Side-chain replacements in a nanobody against a transporter associated domain

A glutamate stands out on a helix near the end of the target, a charged residue among leucine and methionine neighbors. The target is a transporter associated domain-containing protein from Gammaproteobacteria, possibly a single domain of it, and the binder is a nanobody. All structures here are modeled, so read every effect on binding as a prediction, not a measurement.

Target sequence: EVEPIRQLSRHTYAVSALTDIEKFNAFFATEFTDEEVDTFGGLVMQAFGHLPQRGEQIEFEQMDVKVTSADNRRLIQLRVTVSDEQLERMESRLVEAEEE

Starting nanobody: QVQLQESGGGLVQAGGSLRLSCAVSGSIFSLFNHDWYRQAPGKQRELVASLIIAGSTEYADSVKGRFTITRDNAKNTVYLQMNSLKPEDTAVYYCHAYNFALFAGAPRGRYWGQGTQVTVSS

Numbering runs sequentially along each chain, without an antibody scheme, and residues belong to the nanobody unless marked as the target's. That glutamate, target Glu91, begins in a salt bridge with Arg110 of CDR3, the third binding loop. Nearby, Phe100 lies against target Phe27, Leu87, Met90, Glu91 and Leu94, while CDR1 and CDR2 meet the target stretch from Gln7 to Arg10. Each variant is built on and compared with the template, the best design so far.

Variant 1. Phe100Trp, in CDR3, makes predicted affinity fall sharply. Phenylalanine fits among target Phe27, Leu87, Met90 and Leu94, whereas with tryptophan the nanobody cannot be placed reliably. The larger double ring is probably too bulky for this hydrophobic patch, and Phe100 stays.

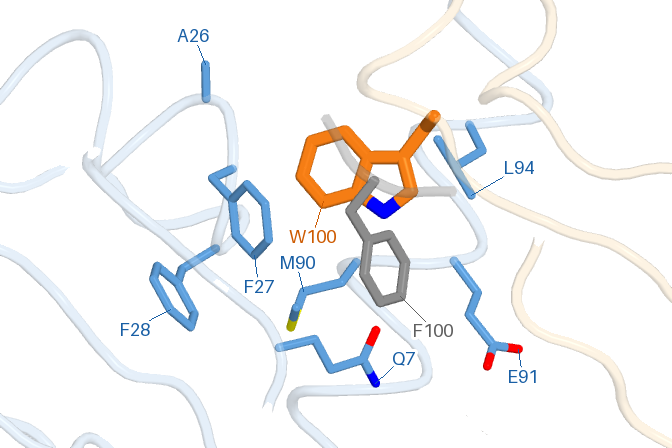
Phe100Trp laid onto the template's pose, with the old side chain gray, the new one orange and target residues, including Phe27, Met90 and Leu94, blue. Dashes in these pictures mark polar contacts in a single prediction; the text counts only contacts that most of the models share.

Variant 2. Arg110Lys, in CDR3, is expected to help. Lysine keeps the salt bridge to target Glu91 and the contact with target Leu94, adding hydrogen bonds to the backbone of target Glu91 and Val95. His96 and Trp112 also gain hydrogen bonds to that glutamate, although Phe103 leaves target Pro4 and Lys23. The smaller charged group may let neighbors gather around the glutamate. This variant becomes the template.

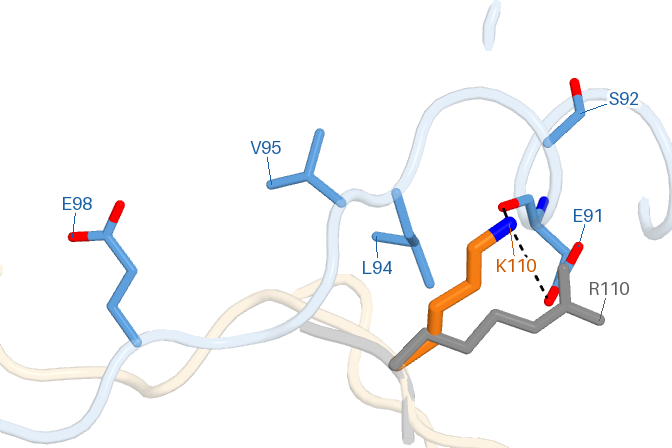
Arg110Lys beside target Glu91, Leu94 and Val95.

Variant 3. With Phe103Gly, in CDR3, predicted affinity decreases greatly. The ring touches target Glu3 in the template, and without it no dependable binding arrangement emerges. In this template, the loop may need that contact or may tolerate glycine's flexibility poorly. The replacement is dropped.

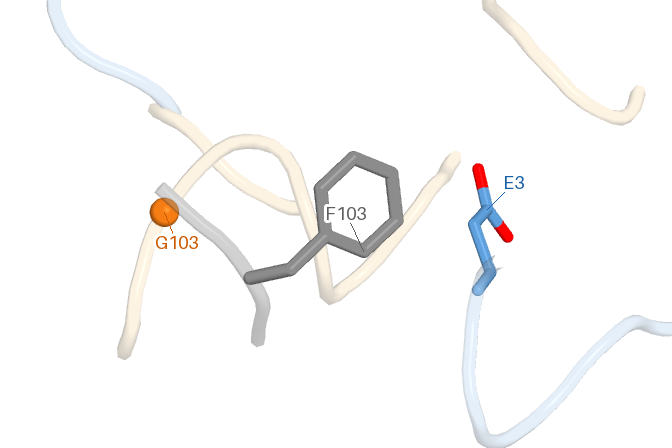
Phe103Gly overlaid on the template's pose, near target Glu3.

Variant 4. Arg108Pro, also in CDR3, is expected to hurt badly. Arginine rests against target Leu94, which proline only grazes. Phe103 picks up target Pro4, Ile5 and Lys23, but Lys110 loses its salt bridge to target Glu91 and Tyr98 its hydrogen bond to target Gln7. These scattered changes suggest that the loop shifts unfavorably here, and the template stands.

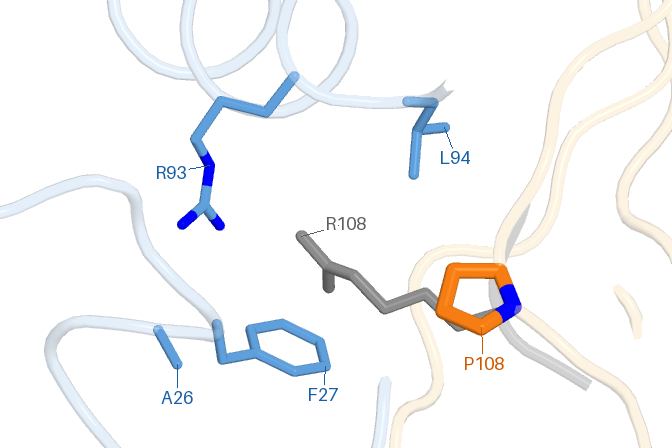
Arg108Pro with target Ala26, Phe27, Arg93 and Leu94.

Variant 5. Ser56Val in CDR2 comes with Pro107Tyr and Arg108Pro in CDR3, and predicted affinity rises. Val56 lies against target Ser9 as serine does, and position 107 has no lasting contact before or after. Position 108 moves from target Leu94 to target Ala97, while Tyr98 and Trp112 lose their hydrogen bonds to the target. Since Arg108Pro alone is unfavorable, its effect depends on its companions, perhaps because replacing Pro107 avoids consecutive prolines. No replacement can take sole credit, and all three enter the template.

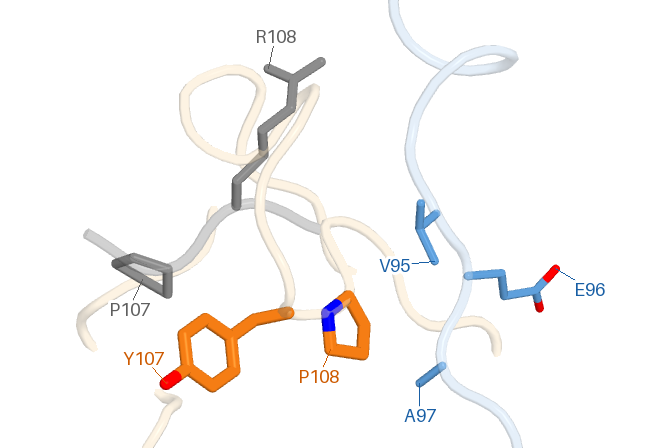
Arg108Pro and Pro107Tyr near target Val95, Glu96 and Ala97, with the old binder laid onto the new pose.

Variant 6. Phe103Asp sends predicted affinity down steeply. In the current template the ring lies on target Ala26 and Phe27, and with aspartate the complex has no trustworthy model. A carboxylate is costly to strip of water, which may make it a poor neighbor for this nonpolar surface. The template is unchanged.

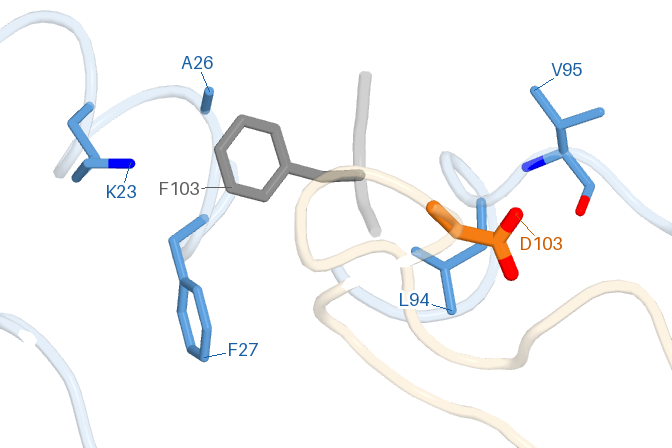
Phe103Asp superimposed on the template's pose, near target Lys23, Ala26 and Phe27.

Variant 7. After Tyr111Asp, at the end of CDR3, predicted affinity falls a long way. Tyrosine covers target Ala97, while the aspartate variant finds no convincing position. Losing the ring and bringing a negative charge near target Glu96 and Glu98 could both contribute. Tyr111 is kept.

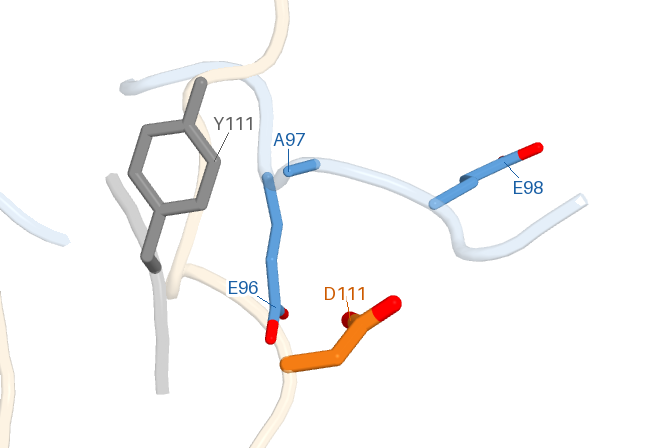
Tyr111Asp placed on the template's pose, beside target Glu96, Ala97 and Glu98.

Variant 8. Glu58Tyr in CDR2, with Phe103Leu and Gly109Ile in CDR3, is expected to hurt considerably. Tyr58 still touches target Arg10 but lacks glutamate's hydrogen bond to target His11, and Leu103 only brushes target Ala26. Ile109 trades a backbone hydrogen bond with target Val95 for contact with target Ala97. Despite new packing by Tyr98 and Tyr107, Asp35 loses its salt bridge to target Arg10 and His96 leaves target Glu91. The polar losses may outweigh the gains, but the blame cannot be divided, and none is kept.

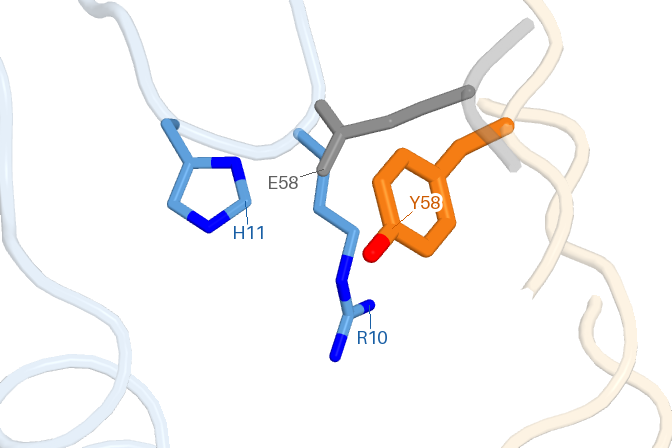
Glu58Tyr next to target Arg10 and His11.

Variant 9. His96Lys, Asn99Trp and Lys110Met together decrease predicted affinity greatly. Within CDR3, the salt bridge to target Glu91 passes from position 110 to Lys96, whose charge also sits near the positive target Arg10. Met110 retains the backbone pairing with target Val95 and Ala97, and position 99 hardly reaches target Leu94 either way. Charge repulsion is a plausible cause, as are the contacts lost at Phe103, Pro108 and Gly109. The template stays.

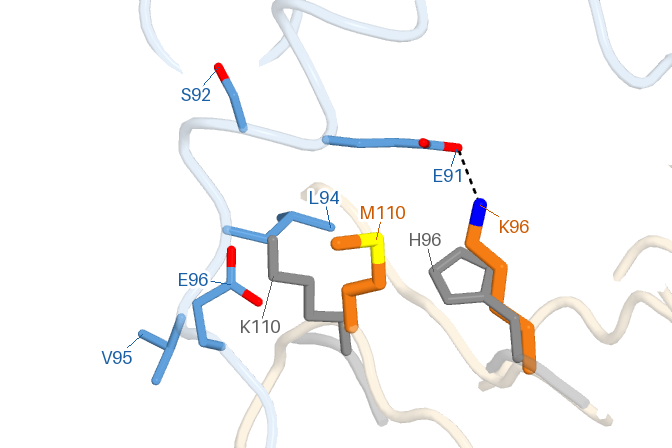
Lys110Met and His96Lys around target Glu91, Leu94 and Val95.

Variant 10. Pro108Ala brings a large fall in predicted affinity. Proline's contact with target Ala97 gives way to a glancing touch on target Leu94. Gly109 loses its backbone hydrogen bond to target Val95, and Phe103 drifts from target Ala26 toward target Pro4 and Ile5. In this template, proline's constrained backbone seems to keep the loop aligned, and it is retained.

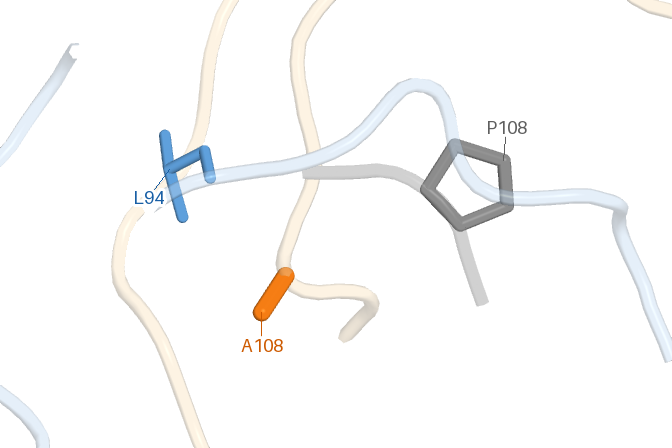
Pro108Ala near target Leu94, with the old binder laid onto the new pose.

Variant 11. Phe103Met leaves predicted affinity about the same. Methionine keeps the contact with target Ala26 and gives up the one with target Phe27. An aromatic ring therefore seems unnecessary here, but with no clear gain the template is unchanged.

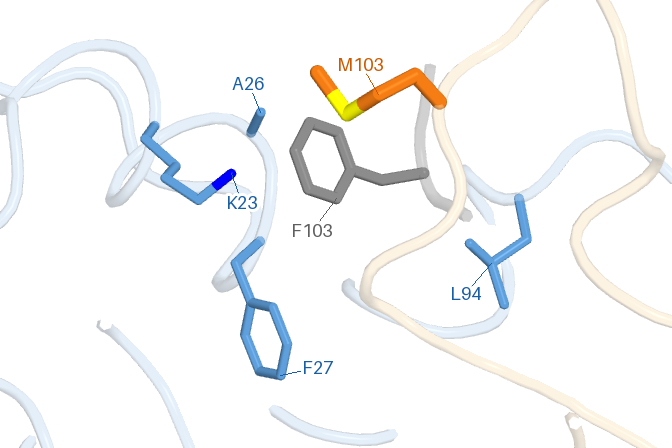
Phe103Met among target Lys23, Ala26, Phe27 and Leu94.

Variant 12. When Leu31Arg in CDR1 joins Phe100Leu and Lys110Arg in CDR3, predicted affinity decreases. Position 31 makes no stable contact in either form. The smaller Leu100 stays in the hydrophobic patch but no longer reaches target Leu87 or Leu94. Arg110 keeps the salt bridge to target Glu91, yet His96 loses hold of that residue, and Glu58 loses its hydrogen bond to target His11. Either CDR3 replacement could account for the decline, and the set is discarded.

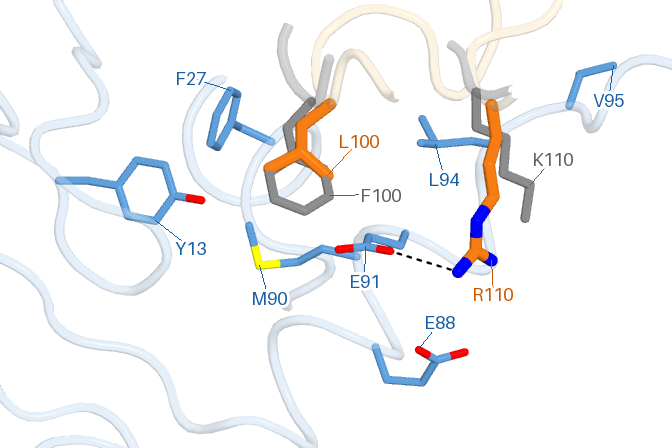
Lys110Arg and Phe100Leu with target Tyr13, Phe27, Met90, Glu91 and Leu94.

Variant 13. Asn33Arg, Ile52Thr and Pro108Ala, one in each binding loop, are expected to hurt severely. In the template, Asn33 hydrogen-bonds to target Gln7, Ile52 lies along the target strand from Gln7 to Ser9, and Pro108 meets target Ala97. The variant has no reliable placement. Pro108Ala is already damaging alone, so little can be concluded about the other two, and none is adopted.

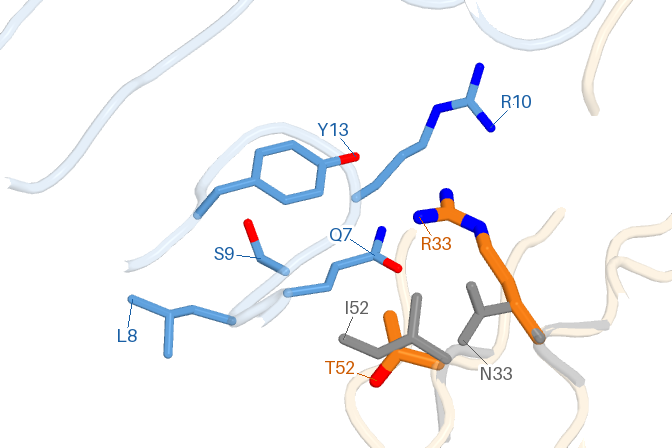
Ile52Thr and Asn33Arg overlaid on the template's pose, along target Gln7, Leu8, Ser9 and Arg10.

Variant 14. With Phe103Tyr, predicted affinity holds roughly steady. Like methionine, tyrosine touches target Ala26 but not target Phe27, and the hydrogen bond from Glu58 to target His11 also disappears. Neither lost contact appears essential. The template remains as it is.

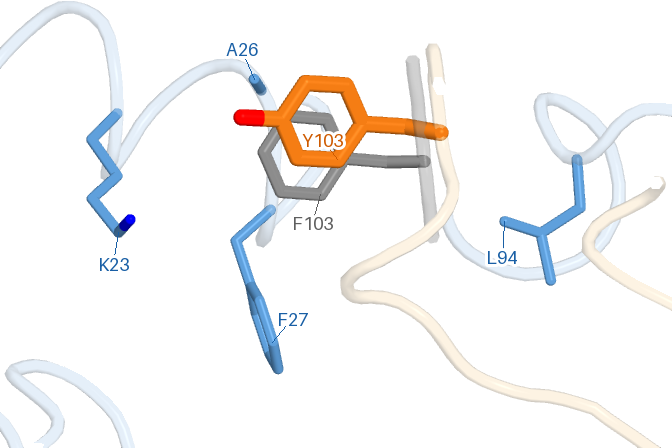
Phe103Tyr beside target Lys23, Ala26, Phe27 and Leu94.

Variant 15. Combining His96Phe, Phe103His and Pro108Leu in CDR3 makes predicted affinity fall sharply. The original residues engage target Glu91, target Ala26 and Phe27, and target Ala97, respectively, but the new model is too uncertain to assign contacts. Phenylalanine cannot supply histidine's hydrogen bond, and leucine lacks proline's rigidity, so either loss might matter. All three are set aside.

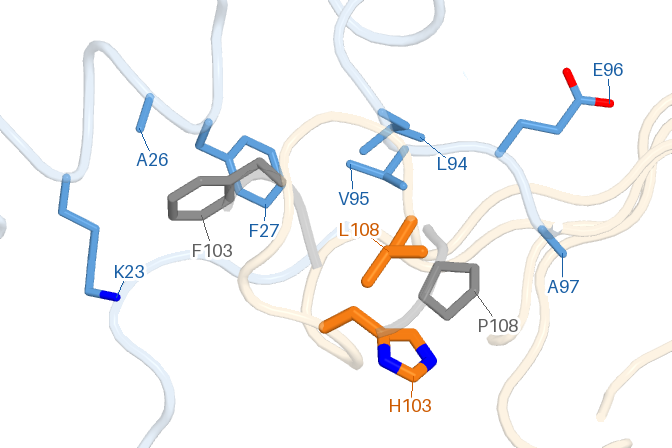
Phe103His and Pro108Leu on the template's pose, near target Ala26, Phe27, Leu94 and Ala97.

Variant 16. Phe103Gly, made on the present template, increases predicted affinity. The ring's packing against target Ala26 and Phe27 gives way to faint contact with target Ala26, Arg93 and Leu94, and Glu58 loses its hydrogen bond to target His11. These contacts do not explain the gain. The same replacement is strongly unfavorable in variant 3, before Val56, Tyr107 and Pro108 are present, so the altered loop may now accommodate a flexible residue. Gly103 joins the template.

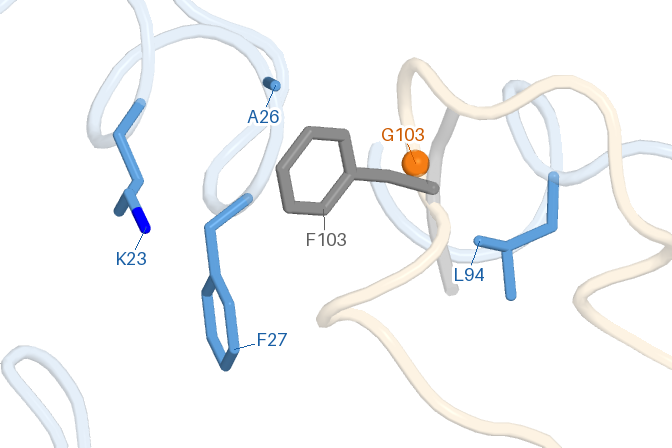
Phe103Gly with target Lys23, Ala26, Phe27 and Leu94.

Variant 17. Val56Ile and Glu58Met in CDR2, together with Lys110Arg, are expected to hurt greatly. Ile56 only skims target Leu8 and Ser9, where valine rests on the serine. Met58 touches target Arg10 and His11 but removes a negative charge beside the arginine. Arg110 preserves lysine's contacts and Trp112 gains a hydrogen bond to target Glu96, yet His96 again parts from target Glu91. That echo of variant 12 suggests arginine crowds out the histidine, though the CDR2 replacements may share the blame. The template stands.

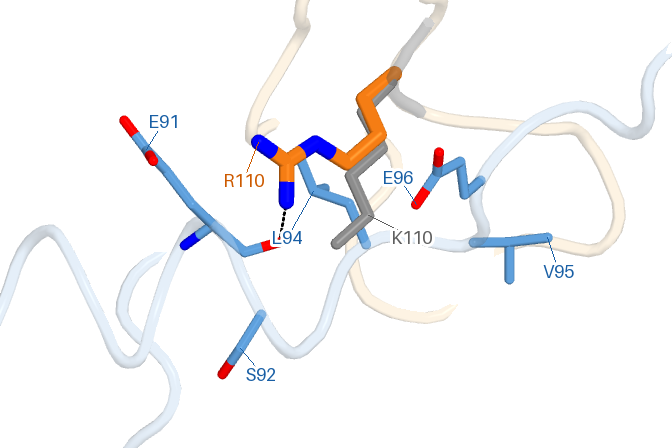
Lys110Arg beside target Glu91, Leu94, Val95 and Glu96.

The best design overall is variant 16, which carries Ser56Val, Phe103Gly, Pro107Tyr, Arg108Pro and Arg110Lys. Its predicted affinity is far higher than that of the starting nanobody, and its interface is modeled with confidence.

Final nanobody: QVQLQESGGGLVQAGGSLRLSCAVSGSIFSLFNHDWYRQAPGKQRELVASLIIAGVTEYADSVKGRFTITRDNAKNTVYLQMNSLKPEDTAVYYCHAYNFALGAGAYPGKYWGQGTQVTVSS

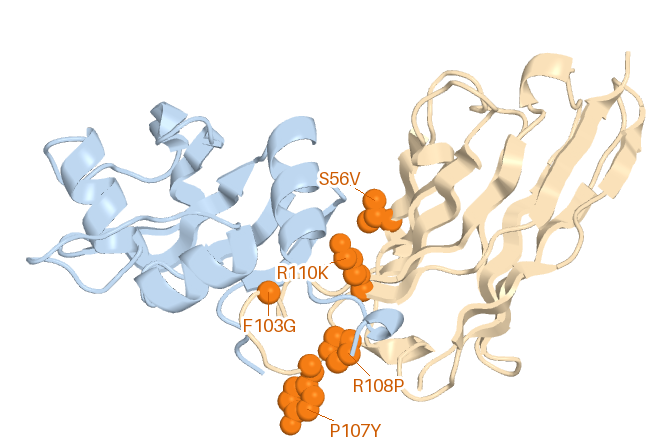
The whole final complex, with the target pale blue, the binder pale orange and side chains that differ from the start as orange spheres.

Against this target, the predictions favor a CDR3 that combines hydrophobic fit, charge pairing and backbone hydrogen bonds. Phenylalanine at position 100 suits the patch formed by target Phe27, Leu87, Met90 and Leu94. Target Glu91 is best served by lysine at 110 alongside a hydrogen-bonding histidine at 96. Gly109 and Lys110 pair with the target backbone, while Pro108 and Tyr111 rest against target Ala97. Proline at 108 is favored in the company of Val56 and Tyr107, and in that setting position 103 does best as glycine, with phenylalanine, methionine and tyrosine tolerated.

Along the target stretch from Gln7 to Arg10, the favored design keeps a hydrogen-bonding Asn33, nonpolar Ile52 and Val56 on the strand, and Leu47 with acidic Asp35 and Glu58 around the arginine, although none of these is tested alone. The predictions argue against tryptophan at 100, aspartate at 103 or 111, and alanine at 108. Less directly, through combined replacements, they also discourage leucine at 100, arginine or methionine at 110, and giving up His96 or Glu58.